The target is short-chain enoyl-CoA hydratase: MSSIYETLLYEVKDRVGIITINRPKQLNALNSQVYRDLYCILKQIERDDQVSAVIITGSGEKAFIAGADITEMKNMTANEARSFAILGKKVGIAIKEMPQPVIAAVNGFALGGGLELALSCDLILAVEKAKFGLPEINLGIIPGNGGTQRVTRLTNIIIAKELILFGGRINAQRACELGLINKVVTSEEGLLAEAMEWAGKLVQKSVIALSLAKSAINNGIDASLETALSYELQCFAQCFASRDQEEGMTAFLERRIPVFKGQ

The starting nanobody, numbered sequentially along its chain: QVQLQESGGGLVQPGGSLRLSCAASGSIYSNAGMGWYRQDPGKGRELVALILSDGSTDYAGSVKGRFTISRDNAKNTVYLEMSSLKPEDTAVYYCNALIQLWRWSFRLFWGQGTQVTVSS

Predicted complex (target, then binder):
Amino acid sequence: MSSIYETLLYEVKDRVGIITINRPKQLNALNSQVYRDLYCILKQIERDDQVSAVIITGSGEKAFIAGADITEMKNMTANEARSFAILGKKVGIAIKEMPQPVIAAVNGFALGGGLELALSCDLILAVEKAKFGLPEINLGIIPGNGGTQRVTRLTNIIIAKELILFGGRINAQRACELGLINKVVTSEEGLLAEAMEWAGKLVQKSVIALSLAKSAINNGIDASLETALSYELQCFAQCFASRDQEEGMTAFLERRIPVFKGQ
Amino acid sequence: QVQLQESGGGLVQPGGSLRLSCAASGSIYSNAGMGWYRQDPGKGRELVALILSDGSTDYAGSVKGRFTISRDNAKNTVYLEMSSLKPEDTAVYYCNALIQLWRWSFRLFWGQGTQVTVSS
């Protein structure tokens, strides 16, 4: 695959889009261009019927994303800082709204905006050596792309305040115990292979059903339970307008493996 | 960009009637289903009526027999005919729509809300 993006590598293997953050000399630090490139590729993938699942990972061996680029941020006004954070918010919304499931394959440091990007993904795998944290307080600022909210919702107020107010790091095993990530991969060389195995299983599912399930979860979580259940009902019923629903249930009754076509 | 535009709210006396409408505009591949919700201050939004893409409908028990939901697929518009209105029907009414933006992409959109007040 060509590297038509300044800050990313992108390739498609077996219907899996693989996005690699490619600023290894800067530990894959986020800047405005990384956010713009991510937004652009995610919007492209959203409508690409050759891609049914996505992996986001970092290049090199040290970092997934070790935070935001401080040289870009240092001289920002408050308005400029807000505009920078909005770029990251757009990326998070793009991930939330695209039909494809998105796996963060955390190959090393996931700090600050890096942890926030990982927490915007649908699933998170990490190597054992990975470290997670929100160190923004050590620079006199706070997490600006959802860390104060997503960490709290995934864990609890006390854990979130510990991570954010002290600005420390936790290892992958602790992140998994807290519910921040799905699985720790013990082999560094095996991270991408495990992510591809998970993505490969997702590619075999109905992309329509995956999209509707992802939407029901993401749009229901912050609504009242009754409103969320009404939305789930709409998504559930919509599955029955697809050919994939007929294929899935027919295959089950025939004791064969279904072949979903996303129709 | 998909947007929902509600209209038809207002003040009405008990026993009266109103017609709410909600038009979806923007880049729409298809409209999978639309509904009306209502919200009292300090509470969550409650389902009032739902109409699916195949025309089937569902109603909250408190409005069944008094409210009718319908849709005009050519205009991507949903209607709520409200009759025999009671003071308990006073609320902000929100339209929502599950919109297919593209072959695989389904997203929920909400309107801005329209006030219905039933009072003598």
């Amino acid at each position: 695959m060509s590297s038509i993006y300044e800050t990313l590598l992108y390739e498609v293997k077996d219907r899996v889009g693989i996005i690699t953050i490619n600023r290894p000399k800067q530990l894959n630090a986020l800047n405005s261009q990384v956010y713009r490139d991510l937004y652009c590729i995610l919007k492209q993938i959203e409508r690409d019927d050759q891609v049914s699942a996505v992996i986001i990972t970092g290049s090199g061996e040290k970092a997934f994303i070790a935070g935001a680029d401080i040289t870009e941020m240092k001289n920002m006004t408050a308005n400029e800082a807000r505009s920078f954070a909005i770029l990251g918010k757009k990326v998070g919304i793009a991930i939330k709204e695209m039909p494809q499931p998105v796996i963060a394959a955390v190959n090393g440091f996931a700090l600050g905006g890096g942890l926030e990007l990982a927490l915007s993904c649908d699933l998170i795998l990490a190597v054992e050596k990975a470290k997670f944290g929100l160190p923004e307080i050590n620079l006199g600022i706070i997490p600006g792309n959802g860390g104060t909210q997503r960490v709290t919702r995934l864990t609890n107020i006390i854990i979130a305040k510990e991570l954010i107010l002290f600005g420390g790091r936790i290892n992958a095993q602790r992140a998994c115990e807290l519910g921040l990530i799905n699985k720790v991969v013990t082999s560094e060389e095996g991270l991408l292979a495990e992510a591809m195995e998970w993505a490969g299983k997702l590619v075999q599912k109905s992309v329509i059903a995956l999209s509707l399930a992802k939407s029901a979860i993401n749009n229901g979580i912050d609504a009242s339970l009754e409103t969320a259940l009404s939305y789930e009902l709409q998504c559930f019923a919509q599955c029955f307008a697809s050919r994939d629903q007929e294929e899935g249930m027919t295959a089950f009754l025939e004791r064969r493996i279904p072949v979903f076509k996303g129709q | 960009q998909v947007q929902l535009q509600e209209s038809g709210g207002g003040l009405v006396q008990p026993g009266g009637s109103l017609r709410l409408s909600c038009a979806a505009s923007g880049s729409i591949y298809s409209n999978a289903g639309m509904g009306w919700y209502r919200q009292d201050p300090g509470k969550g939004r409650e389902l009032v009526a739902l109409i699916l893409s195949d025309g089937s409908t569902d109603y909250a028990g408190s409005v069944k027999g008094r409210f009718t939901i319908s849709r005009d697929n050519a205009k991507n518009t949903v209607y709520l005919e409200m009759s025999s209105l009671k003071p308990e029907d006073t609320a902000v009414y929100y339209c929502n729509a599950l919109i297919q933006l593209w072959r695989w992409s389904f997203r929920l959109f909400w309107g801005q809300g329209t006030q219905v007040t039933v009072s003598s």

Structures and outcomes were all computed, with each sequence change judged from a predicted interface and nothing measured.

## Variant 1: L50I+L52T

Both substitutions fell in the binder's CDR2, where Leu50 rested against target Gln234 and Leu52 against target Ala237.

Predicted affinity was lower, so the starting design stayed. Ile50 only grazed Gln234, and Thr52 made no consistent contact. In this setting, the two β-branched side chains apparently reached the target helix less well than the leucines.

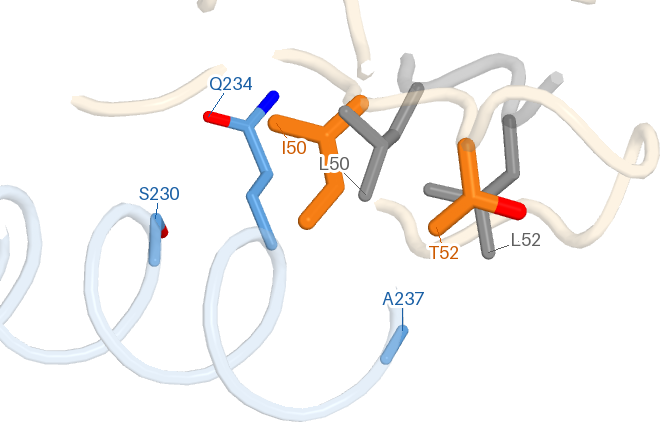
L50I+L52T near target Ser230, Gln234 and Ala237, with old side chains in gray, new ones in orange and target residues in blue. The close-ups each come from a single predicted structure, whose polar contacts are dashed; a bond that most other predictions lack is treated as absent in the text.

## Variant 2: L50S+W102D+S105A

Binder Leu50 touched target Gln234, while in CDR3, Trp102 lay against target Arg47 and Ser105 against target Pro99.

The variant ranked far worse and had no reliable pose, leaving no contacts to inspect. Removing so much nonpolar surface may have been costly, and an aspartate at 102, though attractive to Arg47, could also have been repelled by target Asp48 and Asp49.

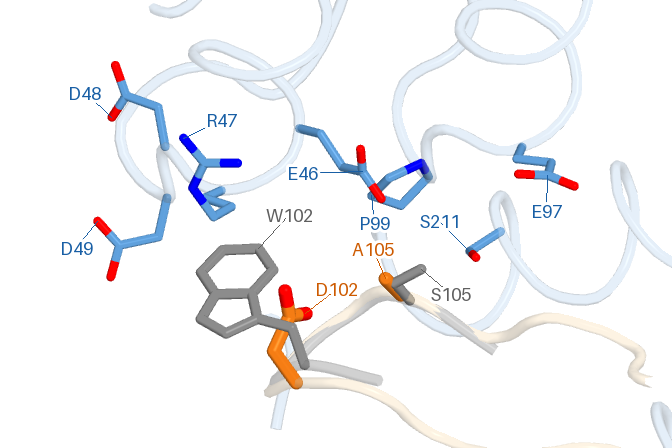
S105A and W102D with target Arg47, Asp48, Asp49 and Pro99.

## Variant 3: L50I+L108F

Binder Leu50 again started beside target Gln234, and Leu108 of CDR3 leaned on target Tyr231.

Computed binding rose sharply, making this the best design so far. Phe108 kept Tyr231 and also reached target Asn219, Gln234 and Cys235, while Ile50 met Leu233 and Gln234. The binder's framework Tyr37 gained contacts with target Thr227, Ser230 and Tyr231, though binder Leu98 lost Tyr231 and Gln238. The broad aromatic ring probably filled the space between target helices better than leucine, but its share of the gain could not be separated from that of Ile50.

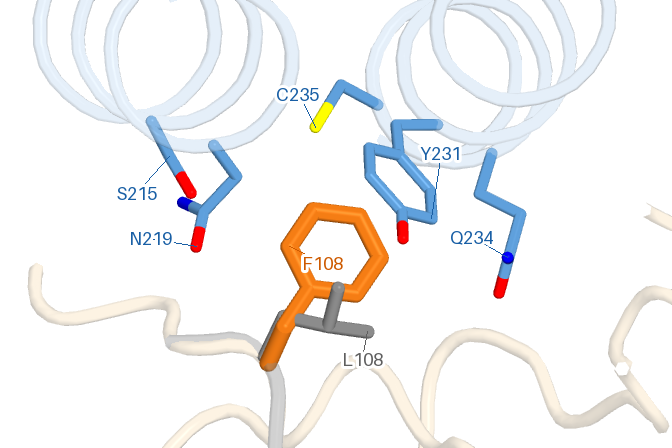
L108F among target Ser215, Asn219, Tyr231, Gln234 and Cys235.

## Variant 4: D58L+R103S

The binder's Asp58, in CDR2, touched target Leu233, and its Arg103, in CDR3, formed a salt bridge with target Asp49.

This was a poorer predicted binder than variant 3. Leu58 only skimmed Leu233, and binder Ile50 lost its contact there. Ser103, short and uncharged, merely brushed target Ile208 and Gly262. The missing salt bridge was a plausible cause, with little gained at 58 to offset it.

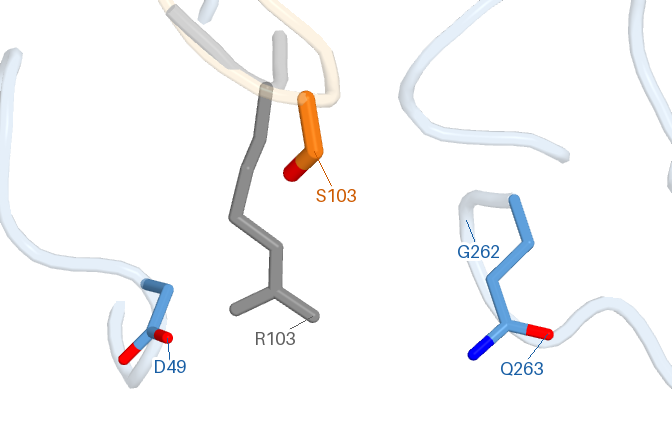
R103S near target Asp49, Gly262 and Gln263.

## Variant 5: G33P+L98Q

Gly33, in the binder's CDR1, lightly touched target Gln234. Leu98, at the base of CDR3, sat against target Gln234 and Cys235.

Predicted affinity dropped steeply. Gln98 kept the same neighbors and Pro33 grazed target Gln238, but binder Ala32 lost Gln238 and Tyr37 lost target Tyr231. A polar amide may have been uncomfortable in the leucine's place, or proline may have constrained a backbone that needed glycine's freedom.

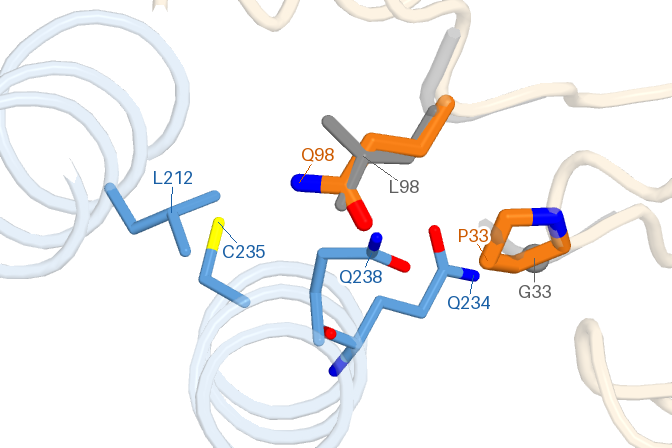
L98Q and G33P with target Leu212, Gln234, Cys235 and Gln238.

## Variant 6: L52Y+L98Y+F108I

All three original binder residues touched target Gln234. Leu52 also met Ala237, Leu98 met Cys235, and Phe108 reached Asn219, Tyr231 and Cys235.

The result ranked far below variant 3, and its placement on the target was uncertain. The tyrosines may have crowded the helix, while isoleucine could not supply the flat face of a ring.

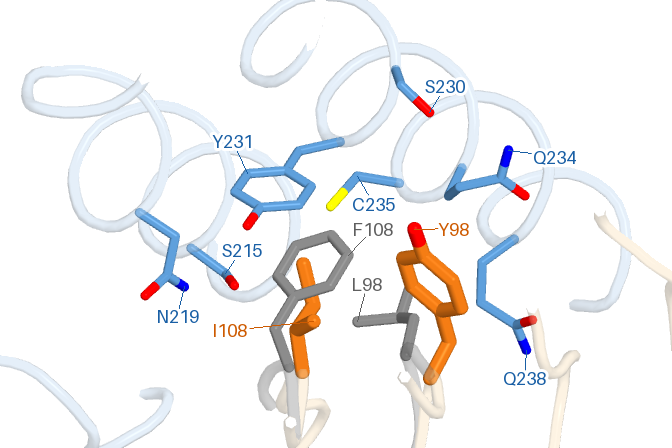
F108I and L98Y with target Asn219, Tyr231, Gln234, Cys235 and Gln238.

## Variant 7: M34Y+L98G+S105N

Binder Met34, in CDR1, grazed target Gln234, and Leu98 nestled against Gln234 and Cys235. Ser105 lay loosely beside target Glu46, Glu97 and Ser211.

Computed binding fell a long way, and no dependable complex emerged. Glycine at 98 could have left a cavity. Position 34 usually points into a nanobody's core, so tyrosine there may also have disturbed the fold.

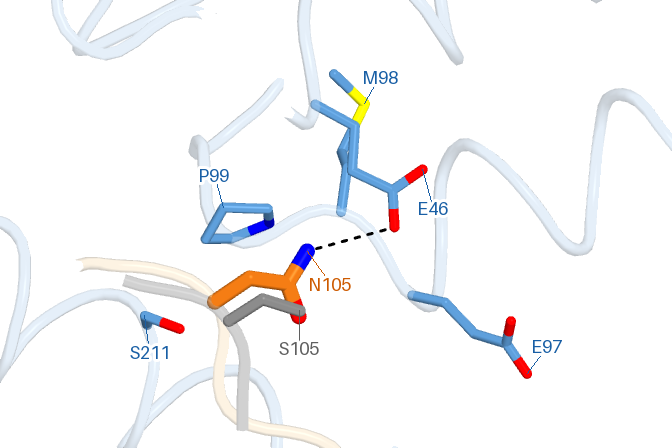
S105N near target Glu46, Glu97, Pro99 and Ser211.

## Variant 8: G33N+F108L

Binder Gly33 had only a glancing contact with target Gln234, whereas Phe108 spanned Asn219, Tyr231, Gln234 and Cys235.

This variant was a much poorer predicted binder. Asn33 hydrogen-bonded to target Gln238, but Leu108 retained only Tyr231, and binder Tyr37 lost its packing with target Thr227 and Tyr231. This largely reversed the contact gains of variant 3, suggesting that the ring helped seat the framework, although Asn33 may have contributed to the loss.

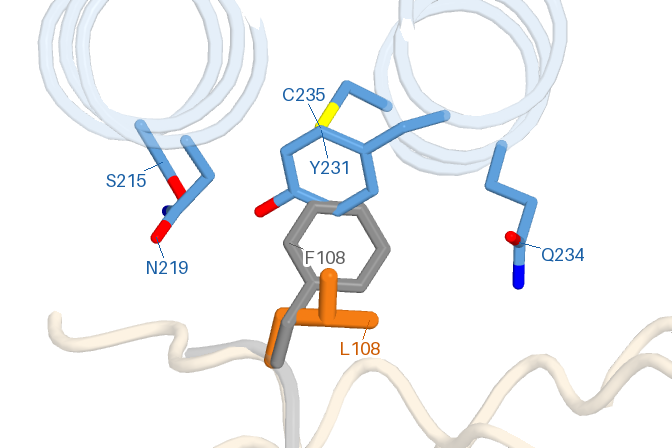
F108L among target Asn219, Tyr231, Gln234 and Cys235.

## Variant 9: G33T+F108I

The same binder positions changed: Gly33, at the edge of target Gln234, and Phe108, between target Asn219 and the helix bearing Tyr231.

Predicted affinity was again far lower. Thr33 settled against Gln234, but Ile108 held only Tyr231, and binder Tyr37 again lost Thr227 and Tyr231. New hydrogen bonds from binder Phe106 and Trp110 did not compensate. Neither aliphatic side chain seemed to match the ring's reach, though both came with a change at Gly33.

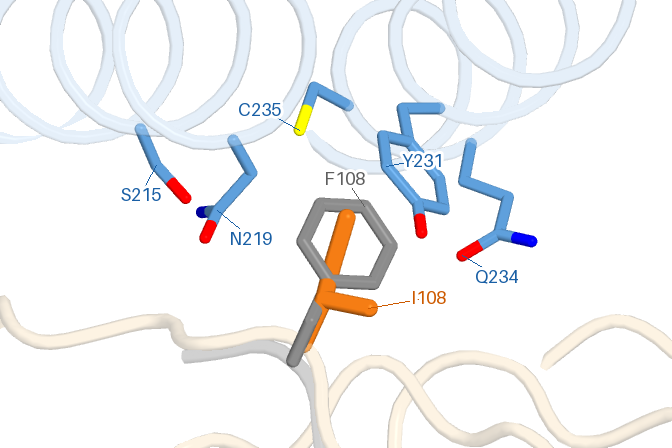
F108I with target Ser215, Asn219, Tyr231, Gln234 and Cys235.

## Variant 10: L52T+Q100R+F106M

Binder Leu52 rested on target Gln234 and Ala237. In CDR3, Gln100 brushed target Gln238, and Phe106 lay against Ile208, Leu212 and Gln238.

Computed binding went up, and this replaced variant 3 as the best design so far. Thr52 kept Ala237, Met106 kept Leu212 and Gln238, and Arg100 grazed Ile208. The backbones of binder Met34 and Ile51 now hydrogen-bonded to Gln234, which lost its bond to Tyr37. Smaller or more flexible side chains may have let the binder settle closer. L50I+L52T had ranked worse in variant 1, so the pair's value evidently depended on its surroundings.

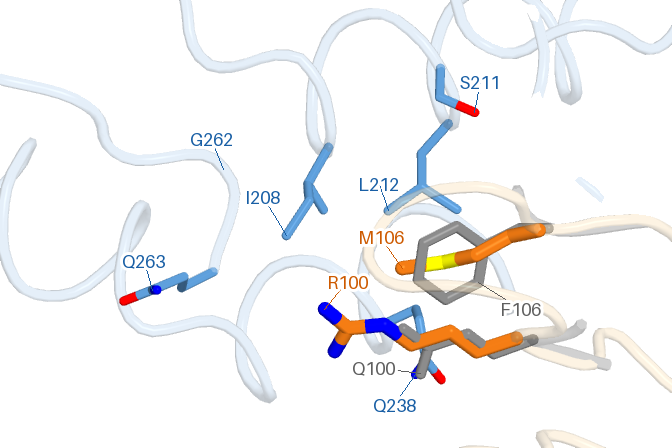
F106M and Q100R near target Ile208, Leu212 and Gln238.

## Variant 11: N31G+G35I

The binder's Asn31, in CDR1, had no lasting target contact, while Gly35 just reached target Gln234.

The variant ranked far worse than variant 10. Gly31 stayed clear of the target. Ile35 pressed against Gln234, but the backbone hydrogen bond from binder Met34 to that residue disappeared, as did Tyr37's contact with target Tyr231. The added bulk probably occupied room needed for a close approach.

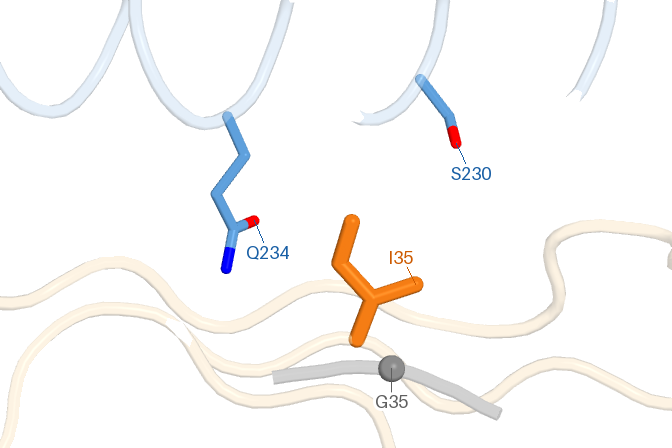
G35I beside target Ser230 and Gln234.

## Variant 12: S30R+I51V+D58F

Binder Ser30, in CDR1, had no regular partner. Ile51 hydrogen-bonded through its backbone to target Gln234, and Asp58 skimmed target Leu233.

A large fall in predicted affinity followed. Arg30 found no partner either. Phe58 lay against Leu233, but both Val51 and Met34 lacked the backbone bonds to Gln234, and Tyr37 rearranged its hydrogen bonds. Since valine offers the same backbone groups as isoleucine, the loss suggested a shifted pose, perhaps caused by the new ring.

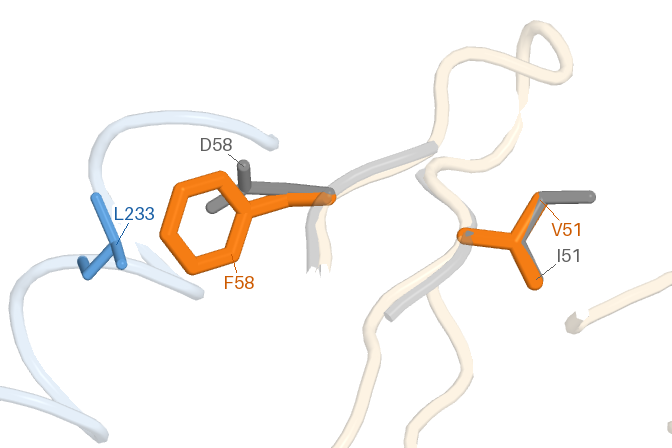
D58F and I51V near target Leu233, with the old binder laid onto the new pose.

## Variant 13: S30A+L98R+R103Y

Binder Ser30 made no stable contact, Leu98 adjoined target Gln234 and Cys235, and Arg103 paired with target Asp49.

This was a far poorer predicted binder, without a trustworthy pose. Likely liabilities were a charge forced into the leucine's snug site and the removal of the charge that complemented Asp49.

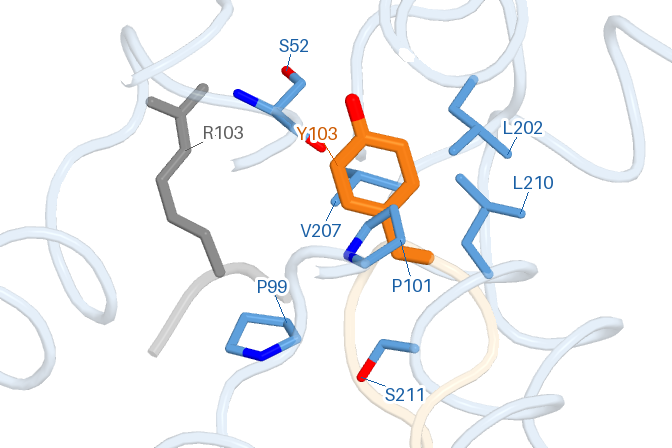
R103Y near target Pro99, Val207 and Ser211, with the variant laid onto the earlier design's pose.

## Variant 14: I50Q+R107K

Binder Ile50 covered target Ser230, Leu233 and Gln234. Arg107, in CDR3, formed a salt bridge with target Glu97 while lying near the similarly charged Lys43.

Computed binding went down. Lys107 preserved the salt bridge. Gln50 hydrogen-bonded to the Ser230 backbone but gave up Leu233, and the binder's framework Leu47 lost target Glu226 and Thr227. The hydrogen bond apparently did not repay the lost packing, though an effect of lysine could not be excluded.

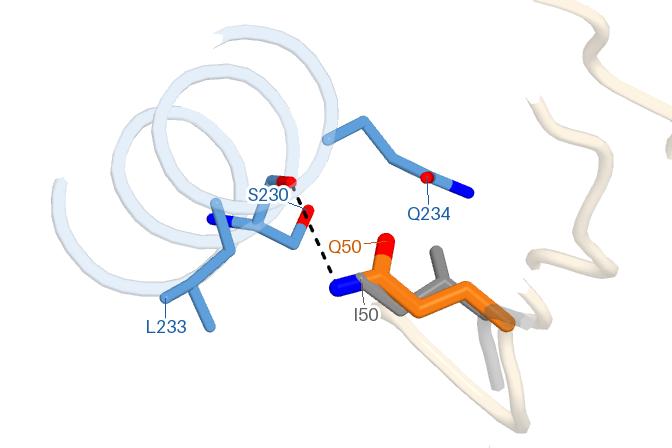
I50Q with target Ser230, Leu233 and Gln234.

## Variant 15: D58Y+R103Q

The binder's Asp58 sat at the fringe of target Leu233, and its Arg103 was salt-bridged to target Asp49.

Predicted affinity was much lower. Tyr58 rested on Leu233, but neutral Gln103 only brushed target Gly262. Binder Met34 lost its bond to target Gln234, and binder Glu46 lost those to target Ser224 and Thr227. As in variant 12, a ring at 58 may have nudged the binder aside, here compounded by the missing salt bridge.

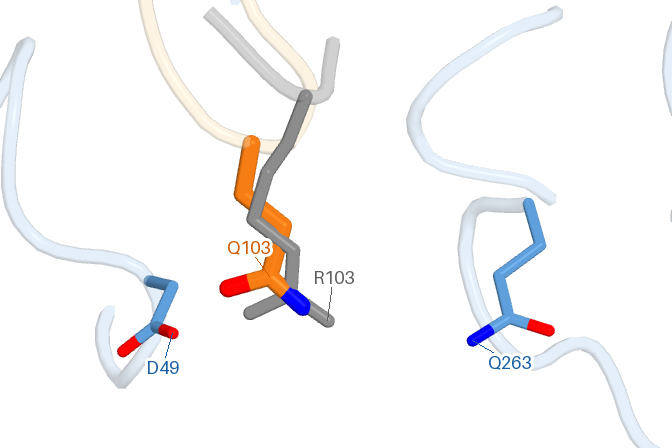
R103Q near target Asp49 and Gln263.

## The design and its target

Variant 10 was the best overall. It carried L50I+L52T+Q100R+F106M+L108F, ranked far better than the start and had a confidently predicted interface.

Its sequence: QVQLQESGGGLVQPGGSLRLSCAASGSIYSNAGMGWYRQDPGKGRELVAIITSDGSTDYAGSVKGRFTISRDNAKNTVYLEMSSLKPEDTAVYYCNALIRLWRWSMRFFWGQGTQVTVSS

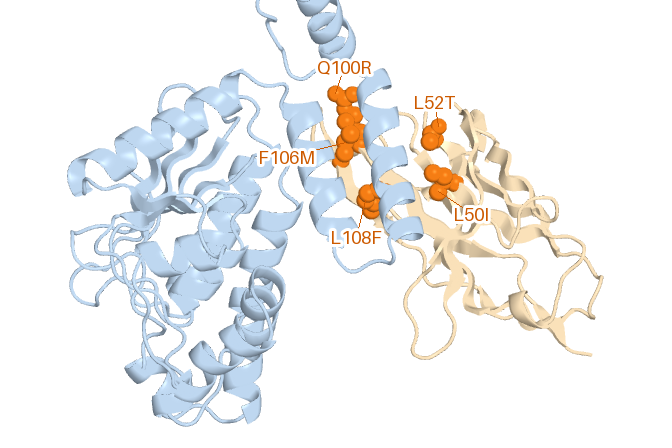
The final complex, with the target in pale blue, the binder in pale orange and side chains that differ from the start as orange spheres.

Substitutions always came in groups, so preferences at single positions remained inferences. The predictions favored a close fit along the target helix from Thr227 to Gln238. On the binder, that meant an aromatic ring at 108 reaching Asn219, Tyr231 and Cys235, leucine at 98, and a nonpolar side chain at 50. Thr52 and Met106 suited this combination. Framework Tyr37, Glu46 and Leu47 held the helix's near end, while glycines at 33 and 35 appeared to leave room around target Gln234.

At the other patch, the favored designs kept binder Trp102 against target Arg47, Trp104 against Pro99 and Val207, and positive charges at 103 and 107 facing Asp49 and Glu97. The predictions argued against replacing binder Leu98, shrinking Phe108, neutralizing Arg103, or adding bulk at 33, 35 or 58, where a new local contact tended to come with losses elsewhere.